Scientist: How does this 75-residue minibinder sit on its target, a secreted bacterial protein or one domain of it?

Target: MEMKVEHRTGSNLALEETELPMEQEGQSAKGAAAQDLNLSPAAFTTYYTWTANGVHPSVNFANANVKANSRVFLNISEYGATAQDRFIGAARMAVYNIAPYNGGFRAWVEISWGSPLKVRFDVFVDP

Starting design: QDDFTVKEKYLARQEFEGGYADIYLRTVERKGKTNRSIKLSIYKNGKYSTYIYSSGKIESVEEAKLFAEAIAEFI

Predicted structure:
């Protein structure tokens, strides 16, 4: 069993919340593992894109199918020419906290780069 | 300046076809407040590594393993 401790200082702190539009309608999450979890029939995935850098304590992801008690998993990736061309670049990026609400969720996000990067958020929601 | 601390405690690995997920209990402290969540570090098909951070109500390591497997089908 191992434990990692990291002390961080955020840079390029954003003071205002940005709201991101969903890039596609939610897609049904189905499969053998979904049946084992007894997921909601309304469980879905979708994605969002953004061009940004720095520390953003609250990015708002509006989605009418998200409730305050939904279970939300969020990924962040850098992408290249199109949102389908995700890759591992040199920038550190992370999600630190996620807060669902009735109508969407907010996330604390960091993109550790000196200038804006194209990033993609993939999300899995069990409403 | 926004200072914070991240601790990650390894809990388990879930293996599945094409890869695996490492499951962590993540603790973030900022301005005297603490948030605990599940981090899933998913590796699929050899070339891709994804870190997925959950909200809320995953109440056991076994539930986290099943979520990792379900999510990996969409990555």
């Amino acid at each position: 069993m191992e434990m990692k401790v990291e002390h961080r200082t955020g840079s390029n702190l954003a003071l205002e919340e940005t709201e991101l539009p969903m890039e596609q309608e939610g897609q049904s999450a189905k499969g053998a593992a979904a049946q084992d979890l007894n997921l909601s029939p309304a469980a879905f995935t979708t994605y969002y894109t953004w061009t940004a850098n720095g520390v953003h304590p609250s990015v708002n992801f509006a989605n009418a199918n998200v409730k305050a008690n939904s279970r939300v998993f969020l990924n962040i990736s850098e992408y290249g020419a199109t949102a389908q061309d995700r890759f591992i670049g040199a920038a550190r990026m992370a999600v630190y906290n996620i807060a669902p609400y009735n109508g969407g969720f907010r996330a604390w996000v960091e993109i550790s780069w000196g200038s804006p990067l194209k990033v993609r958020f993939d999300v899995f929601v069990d409403p | 300046q926004d200072d914070f601390t991240v601790k990650e405690k390894y809990l388990a690995r879930q293996e599945f076809e094409g890869g695996y997920a490492d499951i962590y209990l993540r603790t973030v402290e900022r301005k005297g407040k603490t948030n605990r969540s599940i981090k899933l570090s998913i590796y699929k098909n050899g070339k891709y590594s994804t870190y997925i951070y959950s909200s809320g109500k995953i109440e056991s390591v076994e539930e986290a393993k099943l979520f990792a497997e379900a999510i990996a089908e969409f990555i």

Colleague: All structures and outcomes here are computed, not measured. The binder's fourth strand pairs with the target's strand at V72 to N75. Its helix lays F67, I71 and F74 across a largely hydrophobic surface that includes target L37, F73 and F124. Its first two strands and opening loop cover target Y96 and W108 and run alongside the target's N-terminus.

Scientist: What does S49E do, in the binder loop before the fourth strand?

Colleague: Predicted binding is improved, making this the incumbent, the design that subsequent swaps build on. Serine has no lasting contact, whereas glutamate forms a salt bridge with target R86. The opposite charges plausibly explain the gain.

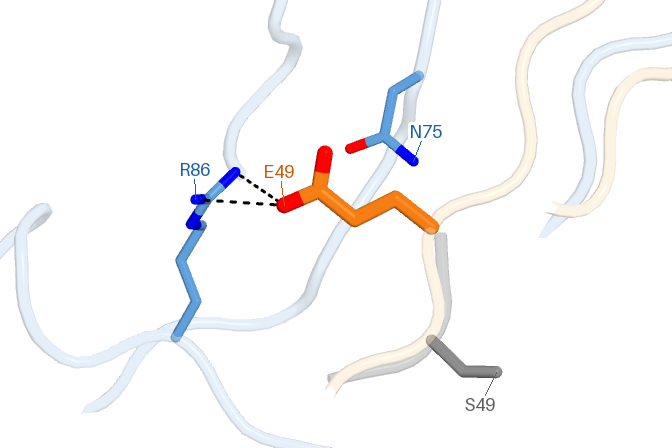
S49E near target N75 and R86, with the old binder overlaid on the new pose, the old side chain gray, the new orange and target residues blue. In every panel, a dashed line is a polar contact in that particular model; the text goes by what most predictions agree on, which may be fewer bonds.

Scientist: And R30H, in the second strand?

Colleague: It is predicted to be very damaging. Arginine rests against target W108, and with the shorter histidine no reliable pose emerges. The contacts alone don't explain so large an effect.

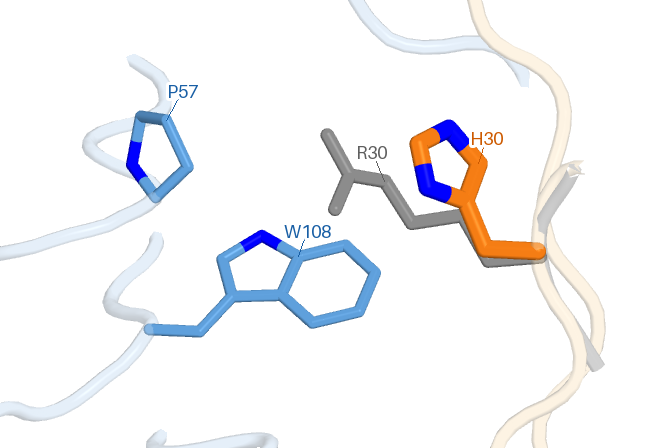
R30H beside target P57 and W108.

Scientist: How about S55I, just after the fourth strand?

Colleague: Predicted binding is sharply reduced, with no dependable pose. Serine hydrogen-bonds to the backbone of target S70 and touches P100. Isoleucine lacks the hydroxyl and may be too bulky here.

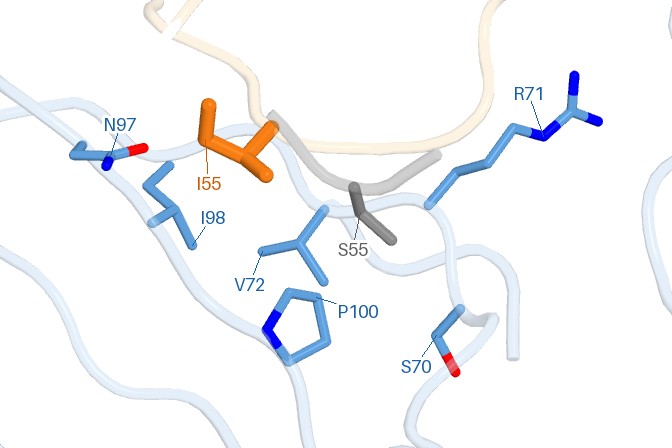
S55I among target S70, V72, I98 and P100.

Scientist: What happens with F67K, in the helix?

Colleague: That is predicted to be severely harmful. Phenylalanine lies against target L37, R71 and F73, while the lysine variant cannot be placed confidently. A positive charge probably suits neither the hydrophobic neighbours nor the arginine.

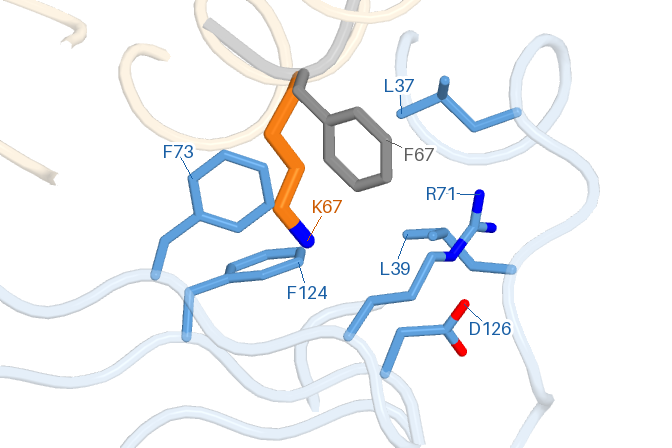
F67K overlaid on the earlier pose, with target L37, R71 and F73.

Scientist: And F74L, near the helix's end?

Colleague: Predicted binding is reduced, so the incumbent stays. Leucine keeps phenylalanine's contacts with target A29, T45 and F124 but loses K30, and binder E73 loses a hydrogen bond to target A32. The smaller side chain seems to cover this patch less well.

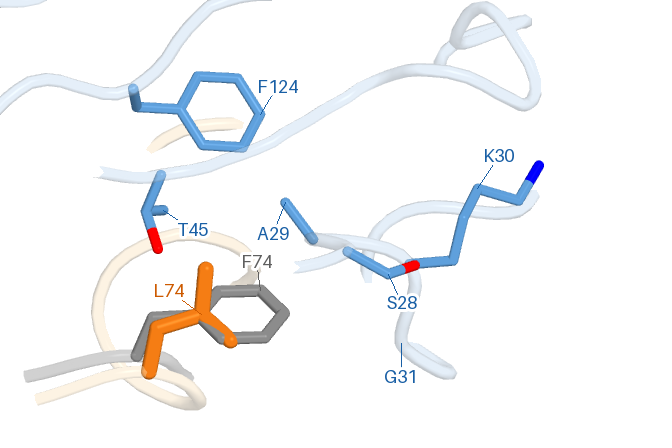
F74L with target A29, K30, T45 and F124.

Scientist: What does the round with F67Y show?

Colleague: Predicted binding is greatly improved, and the swap joins S49E in the incumbent. Tyrosine retains the contacts with target L37, R71 and F73, adds L39 and F124, and hydrogen-bonds to D126. The ring apparently satisfies the hydrophobic surface while its hydroxyl reaches a polar partner. The gain comes although binder E49 loses its salt bridge.

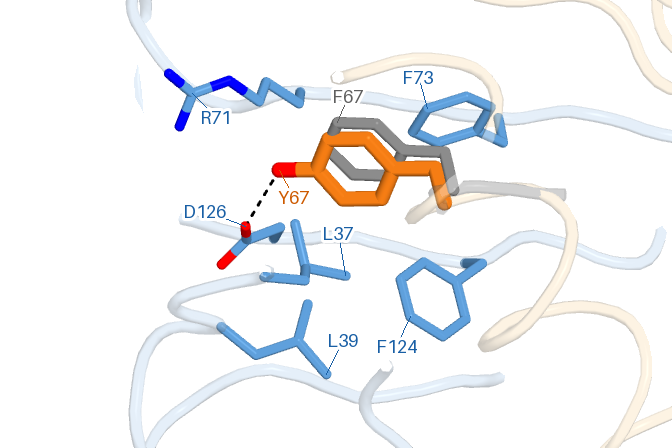
F67Y among target L37, L39, R71, F73, F124 and D126.

Scientist: How does F74T fare?

Colleague: It is predicted to be highly damaging, leaving no trustworthy pose. The incumbent's phenylalanine covers target A29, A32, T45 and F124. Together with leucine, small polar threonine suggests that the cost grows as hydrophobic bulk is removed.

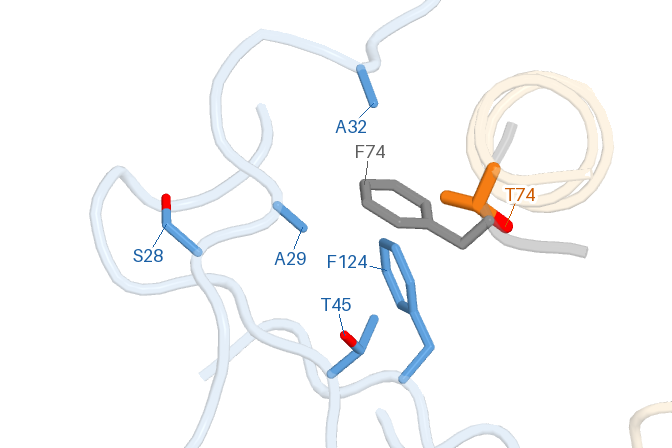
F74T overlaid on the earlier pose, with target A29, A32, T45 and F124.

Scientist: And D3R, in the binder's opening loop?

Colleague: Predicted binding is greatly reduced. Aspartate hydrogen-bonds to target T9, and the arginine variant has no convincing placement. A longer, oppositely charged side chain may fit these surroundings poorly.

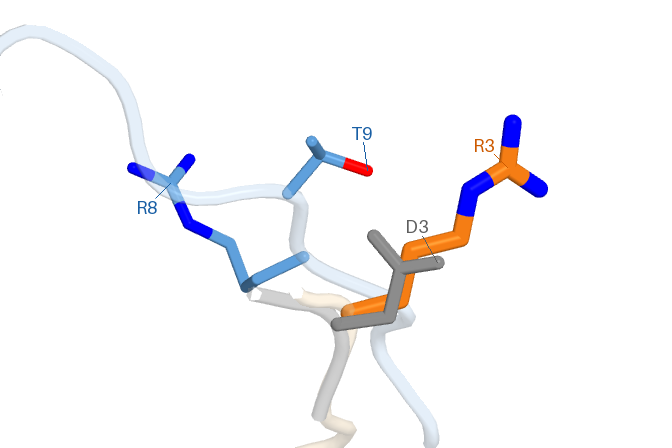
D3R overlaid on the earlier pose, beside target R8 and T9.

Scientist: What about S54P, within the fourth strand?

Colleague: This swap is predicted to be very harmful. Serine sits against target F73, whereas proline meets I98 in a shifted pose. Proline restricts the backbone and lacks an amide hydrogen, so it may distort the pairing strand.

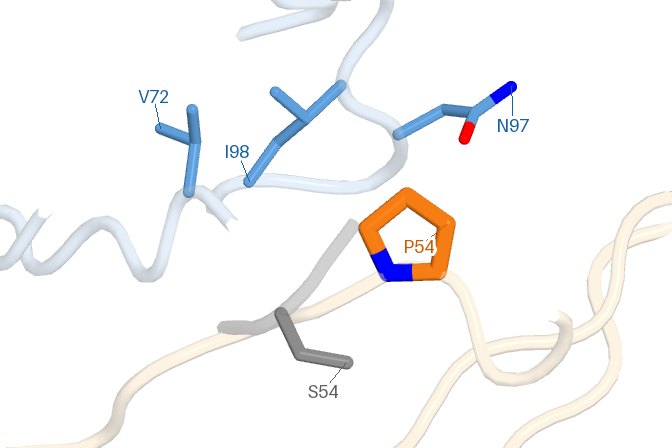
S54P near target V72, N97 and I98, with the old binder overlaid on the new pose.

Scientist: And Y53K, next door?

Colleague: It is predicted to be tolerated, with no clear gain, so the incumbent stands. Tyrosine pairs through its backbone with target L74 and touches V95, while lysine lies against target R71 and F73. Binder E49 regains its salt bridge, which may help offset the losses.

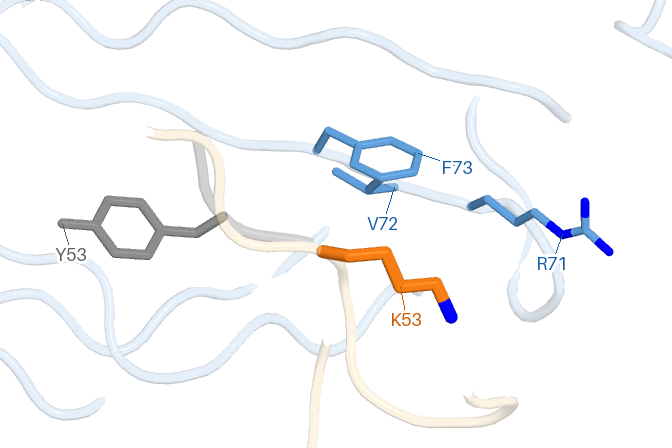
Y53K near target R71, V72 and F73, with the old binder overlaid on the new pose.

Scientist: Back in the helix, what does I71M do?

Colleague: It is predicted to be harmful. Both side chains touch target F73 and F124, so the direct contacts don't explain it. Binder I52 loses its contact with that F73, and perhaps the stiffer, branched isoleucine supports the surrounding packing better.

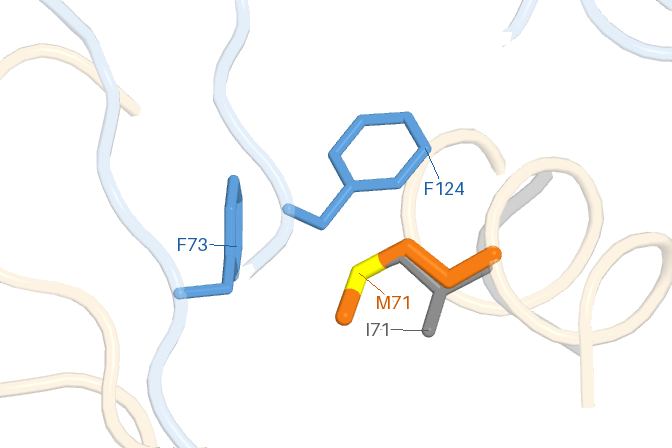
I71M against target F73 and F124.

Scientist: What about F4P in the opening loop, R30H, and K57N in the loop before the helix, all together?

Colleague: The combination is predicted to be advantageous, and all three enter the incumbent. Where lysine only grazes the target, asparagine hydrogen-bonds to the backbones of target N69 and S70, and its own backbone bonds to target R71. Proline keeps phenylalanine's contacts with target Y96 and W108, although several hydrogen bonds to the target's N-terminus disappear. Histidine still touches target W108, so its earlier cost seems to depend on context. No single swap can take the credit.

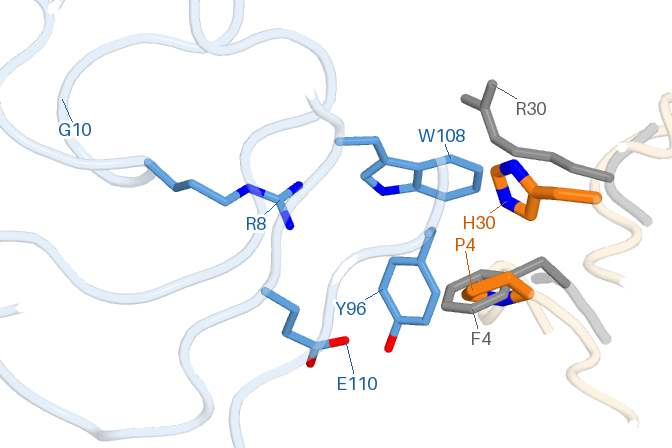
F4P and R30H with target R8, Y96 and W108.

Scientist: How does Y51W fare, in the fourth strand?

Colleague: Predicted binding is strongly reduced. Binder Y51 makes a backbone hydrogen bond to target N75. Tryptophan instead spreads over target F73 to N75, D122 and V123, while binder Y53 loses its pairing with target L74. The larger ring seems to gain contacts at the expense of strand alignment.

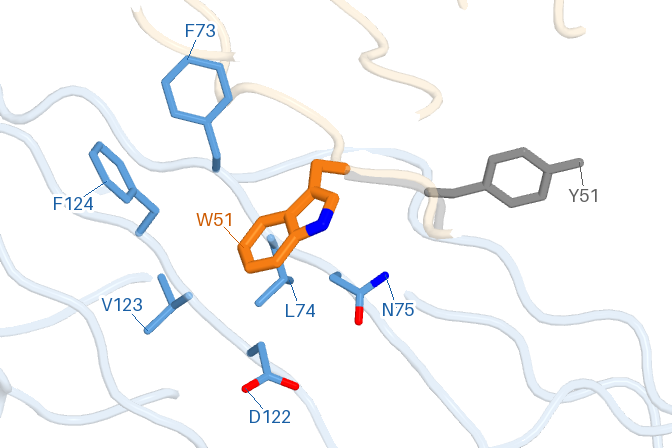
Y51W near target F73, L74, N75, D122 and V123, with the old binder overlaid on the new pose.

Scientist: And Y51W together with Y53A and the third-strand swap S37N?

Colleague: Predicted binding is essentially unchanged, and the incumbent remains. Tryptophan now keeps the backbone bond to target N75 and reaches I76, M93, A94 and V95. Alanine preserves the pairing with target L74, and asparagine brushes Y96 and N97, where serine has no stable contact. Alanine may make room for tryptophan, though this round doesn't isolate that.

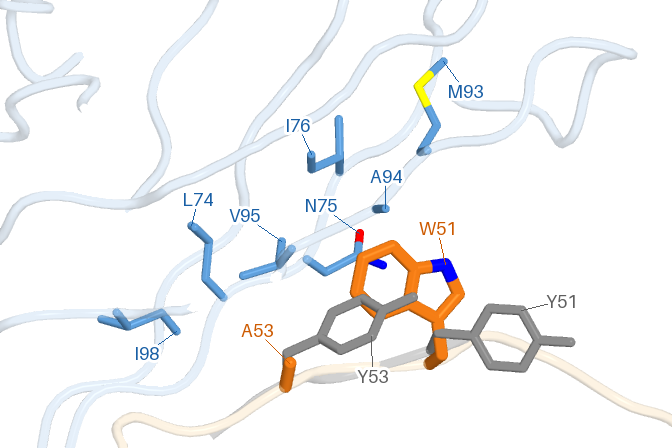
Y53A and Y51W with target L74, N75, I76, M93 and V95.

Scientist: What does S54K do?

Colleague: It is predicted to be severely damaging. Like proline, lysine trades target F73 for I98, and binder I52 comes away from target F73 and N75. As two such different replacements shift the pose, this position probably needs a small residue compatible with a strand.

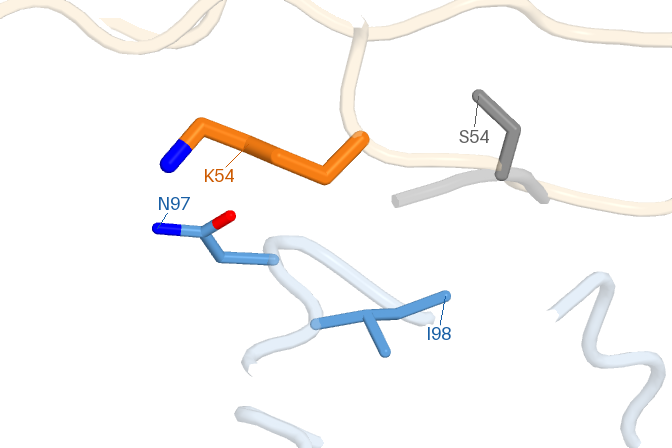
S54K near target N97 and I98, with the old binder overlaid on the new pose.

Scientist: And R26M, in the second strand?

Colleague: Here predicted binding is reduced. Arginine hydrogen-bonds to the backbone of target V95. Methionine leans on target Y96 but cannot donate that bond, and the hydrophobic contact appears to be an inadequate substitute.

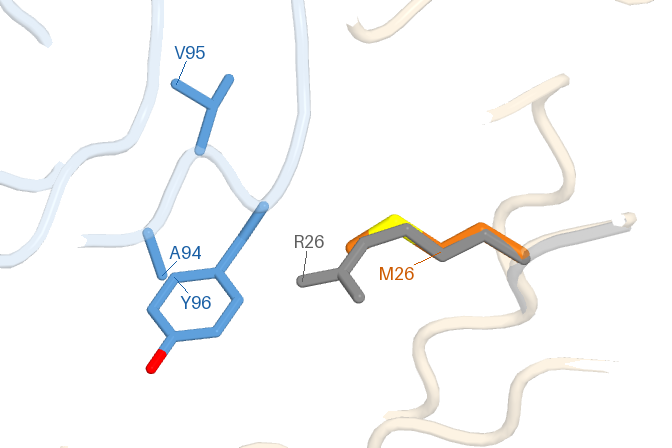
R26M beside target A94, V95 and Y96.

Scientist: What if S37N and Y53A come with K33V, in the third strand?

Colleague: That set is predicted to be harmful. Binder position 33 has no persistent contact either way, and N37 gains a hydrogen bond to target N97. Alanine now touches target F73, losing tyrosine's pairing with L74 and contact with V95. A displaced strand may be responsible, but the swaps can't be separated.

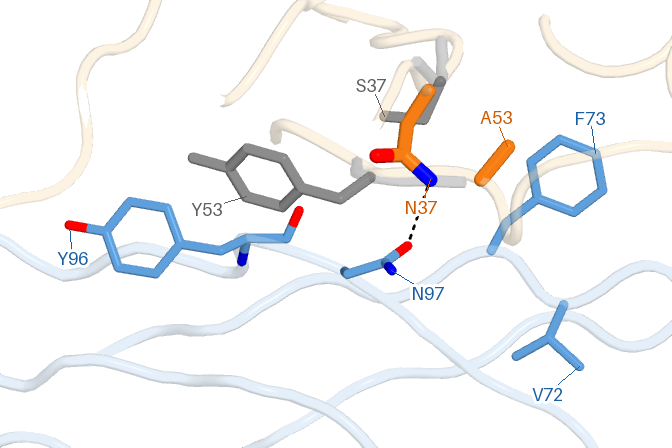
Y53A and S37N near target F73 and N97, with the old binder overlaid on the new pose.

Scientist: How does D3R behave on the present incumbent?

Colleague: It is predicted to be damaging, though less so than before. Aspartate no longer has a steady partner. Arginine forms a salt bridge with target E110 but also approaches R92, and that repulsion may outweigh the attraction.

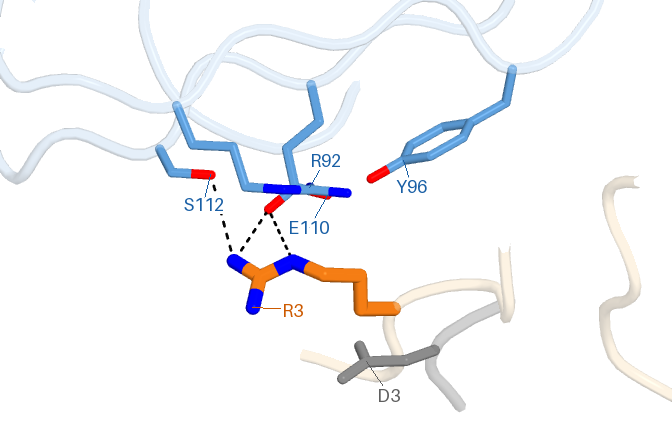
D3R near target R92 and E110.

Scientist: And Y51W, N57R and Y67I in one round?

Colleague: Predicted binding is drastically reduced, with no reliable pose. The swaps remove the asparagine that bonds to target N69 and S70 and the tyrosine that bonds to target R71 and D126, while adding a tryptophan that is costly alone. Any of them could contribute.

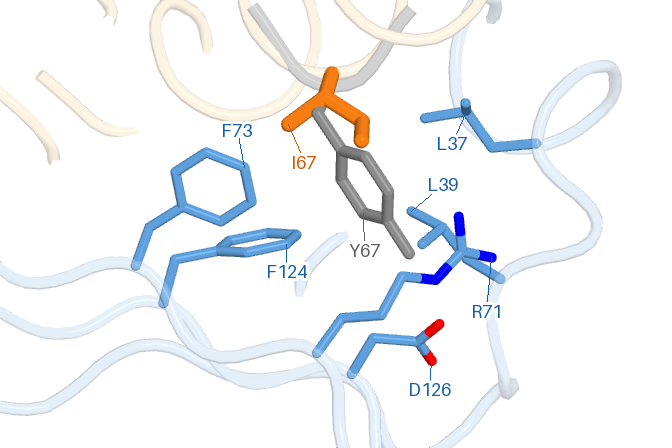
Y67I among target L39, R71, F73, F124 and D126.

Scientist: Which design comes out best overall?

Colleague: The incumbent carrying F4P, R30H, S49E, K57N and F67Y. Its predicted binding is greatly improved over the start, and its interface is modelled with confidence.

Final design: QDDPTVKEKYLARQEFEGGYADIYLRTVEHKGKTNRSIKLSIYKNGKYETYIYSSGNIESVEEAKLYAEAIAEFI

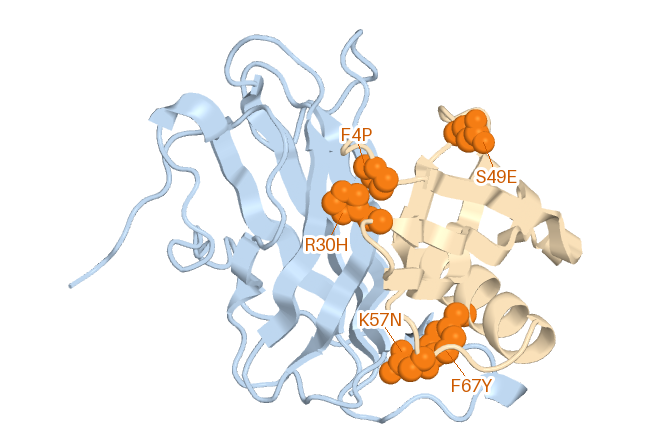
The final complex, with the target pale blue, the binder pale orange and side chains that differ from the start as orange spheres.

Scientist: So what does this target want from a binder?

Colleague: The predictions favor a helix covering target F73 and F124. Binder position 67 does best with tyrosine, which combines ring packing with hydrogen bonds to target R71 and D126. Position 71 prefers isoleucine to methionine, and 74 prefers a large hydrophobic ring.

They also favor a strand paired along target V72 to N75, with small serines at binder positions 54 and 55. Position 53 is more permissive, depending on its neighbours. Around this core, the favored design has R26 bonding to the backbone of target V95, N57 bonding to the target's loop at N69 and S70, and P4 and H30 against target W108, though those last three swaps are supported only as a group. Glutamate at 49 is predicted to be helpful when introduced, but its salt bridge does not persist.

The predictions argue against lysine at binder position 67, smaller residues at 74, proline or lysine at 54, isoleucine at 55, arginine at 3, and tryptophan at 51 while Y53 remains. Extra contacts do not guarantee a gain, especially when they displace the paired strand.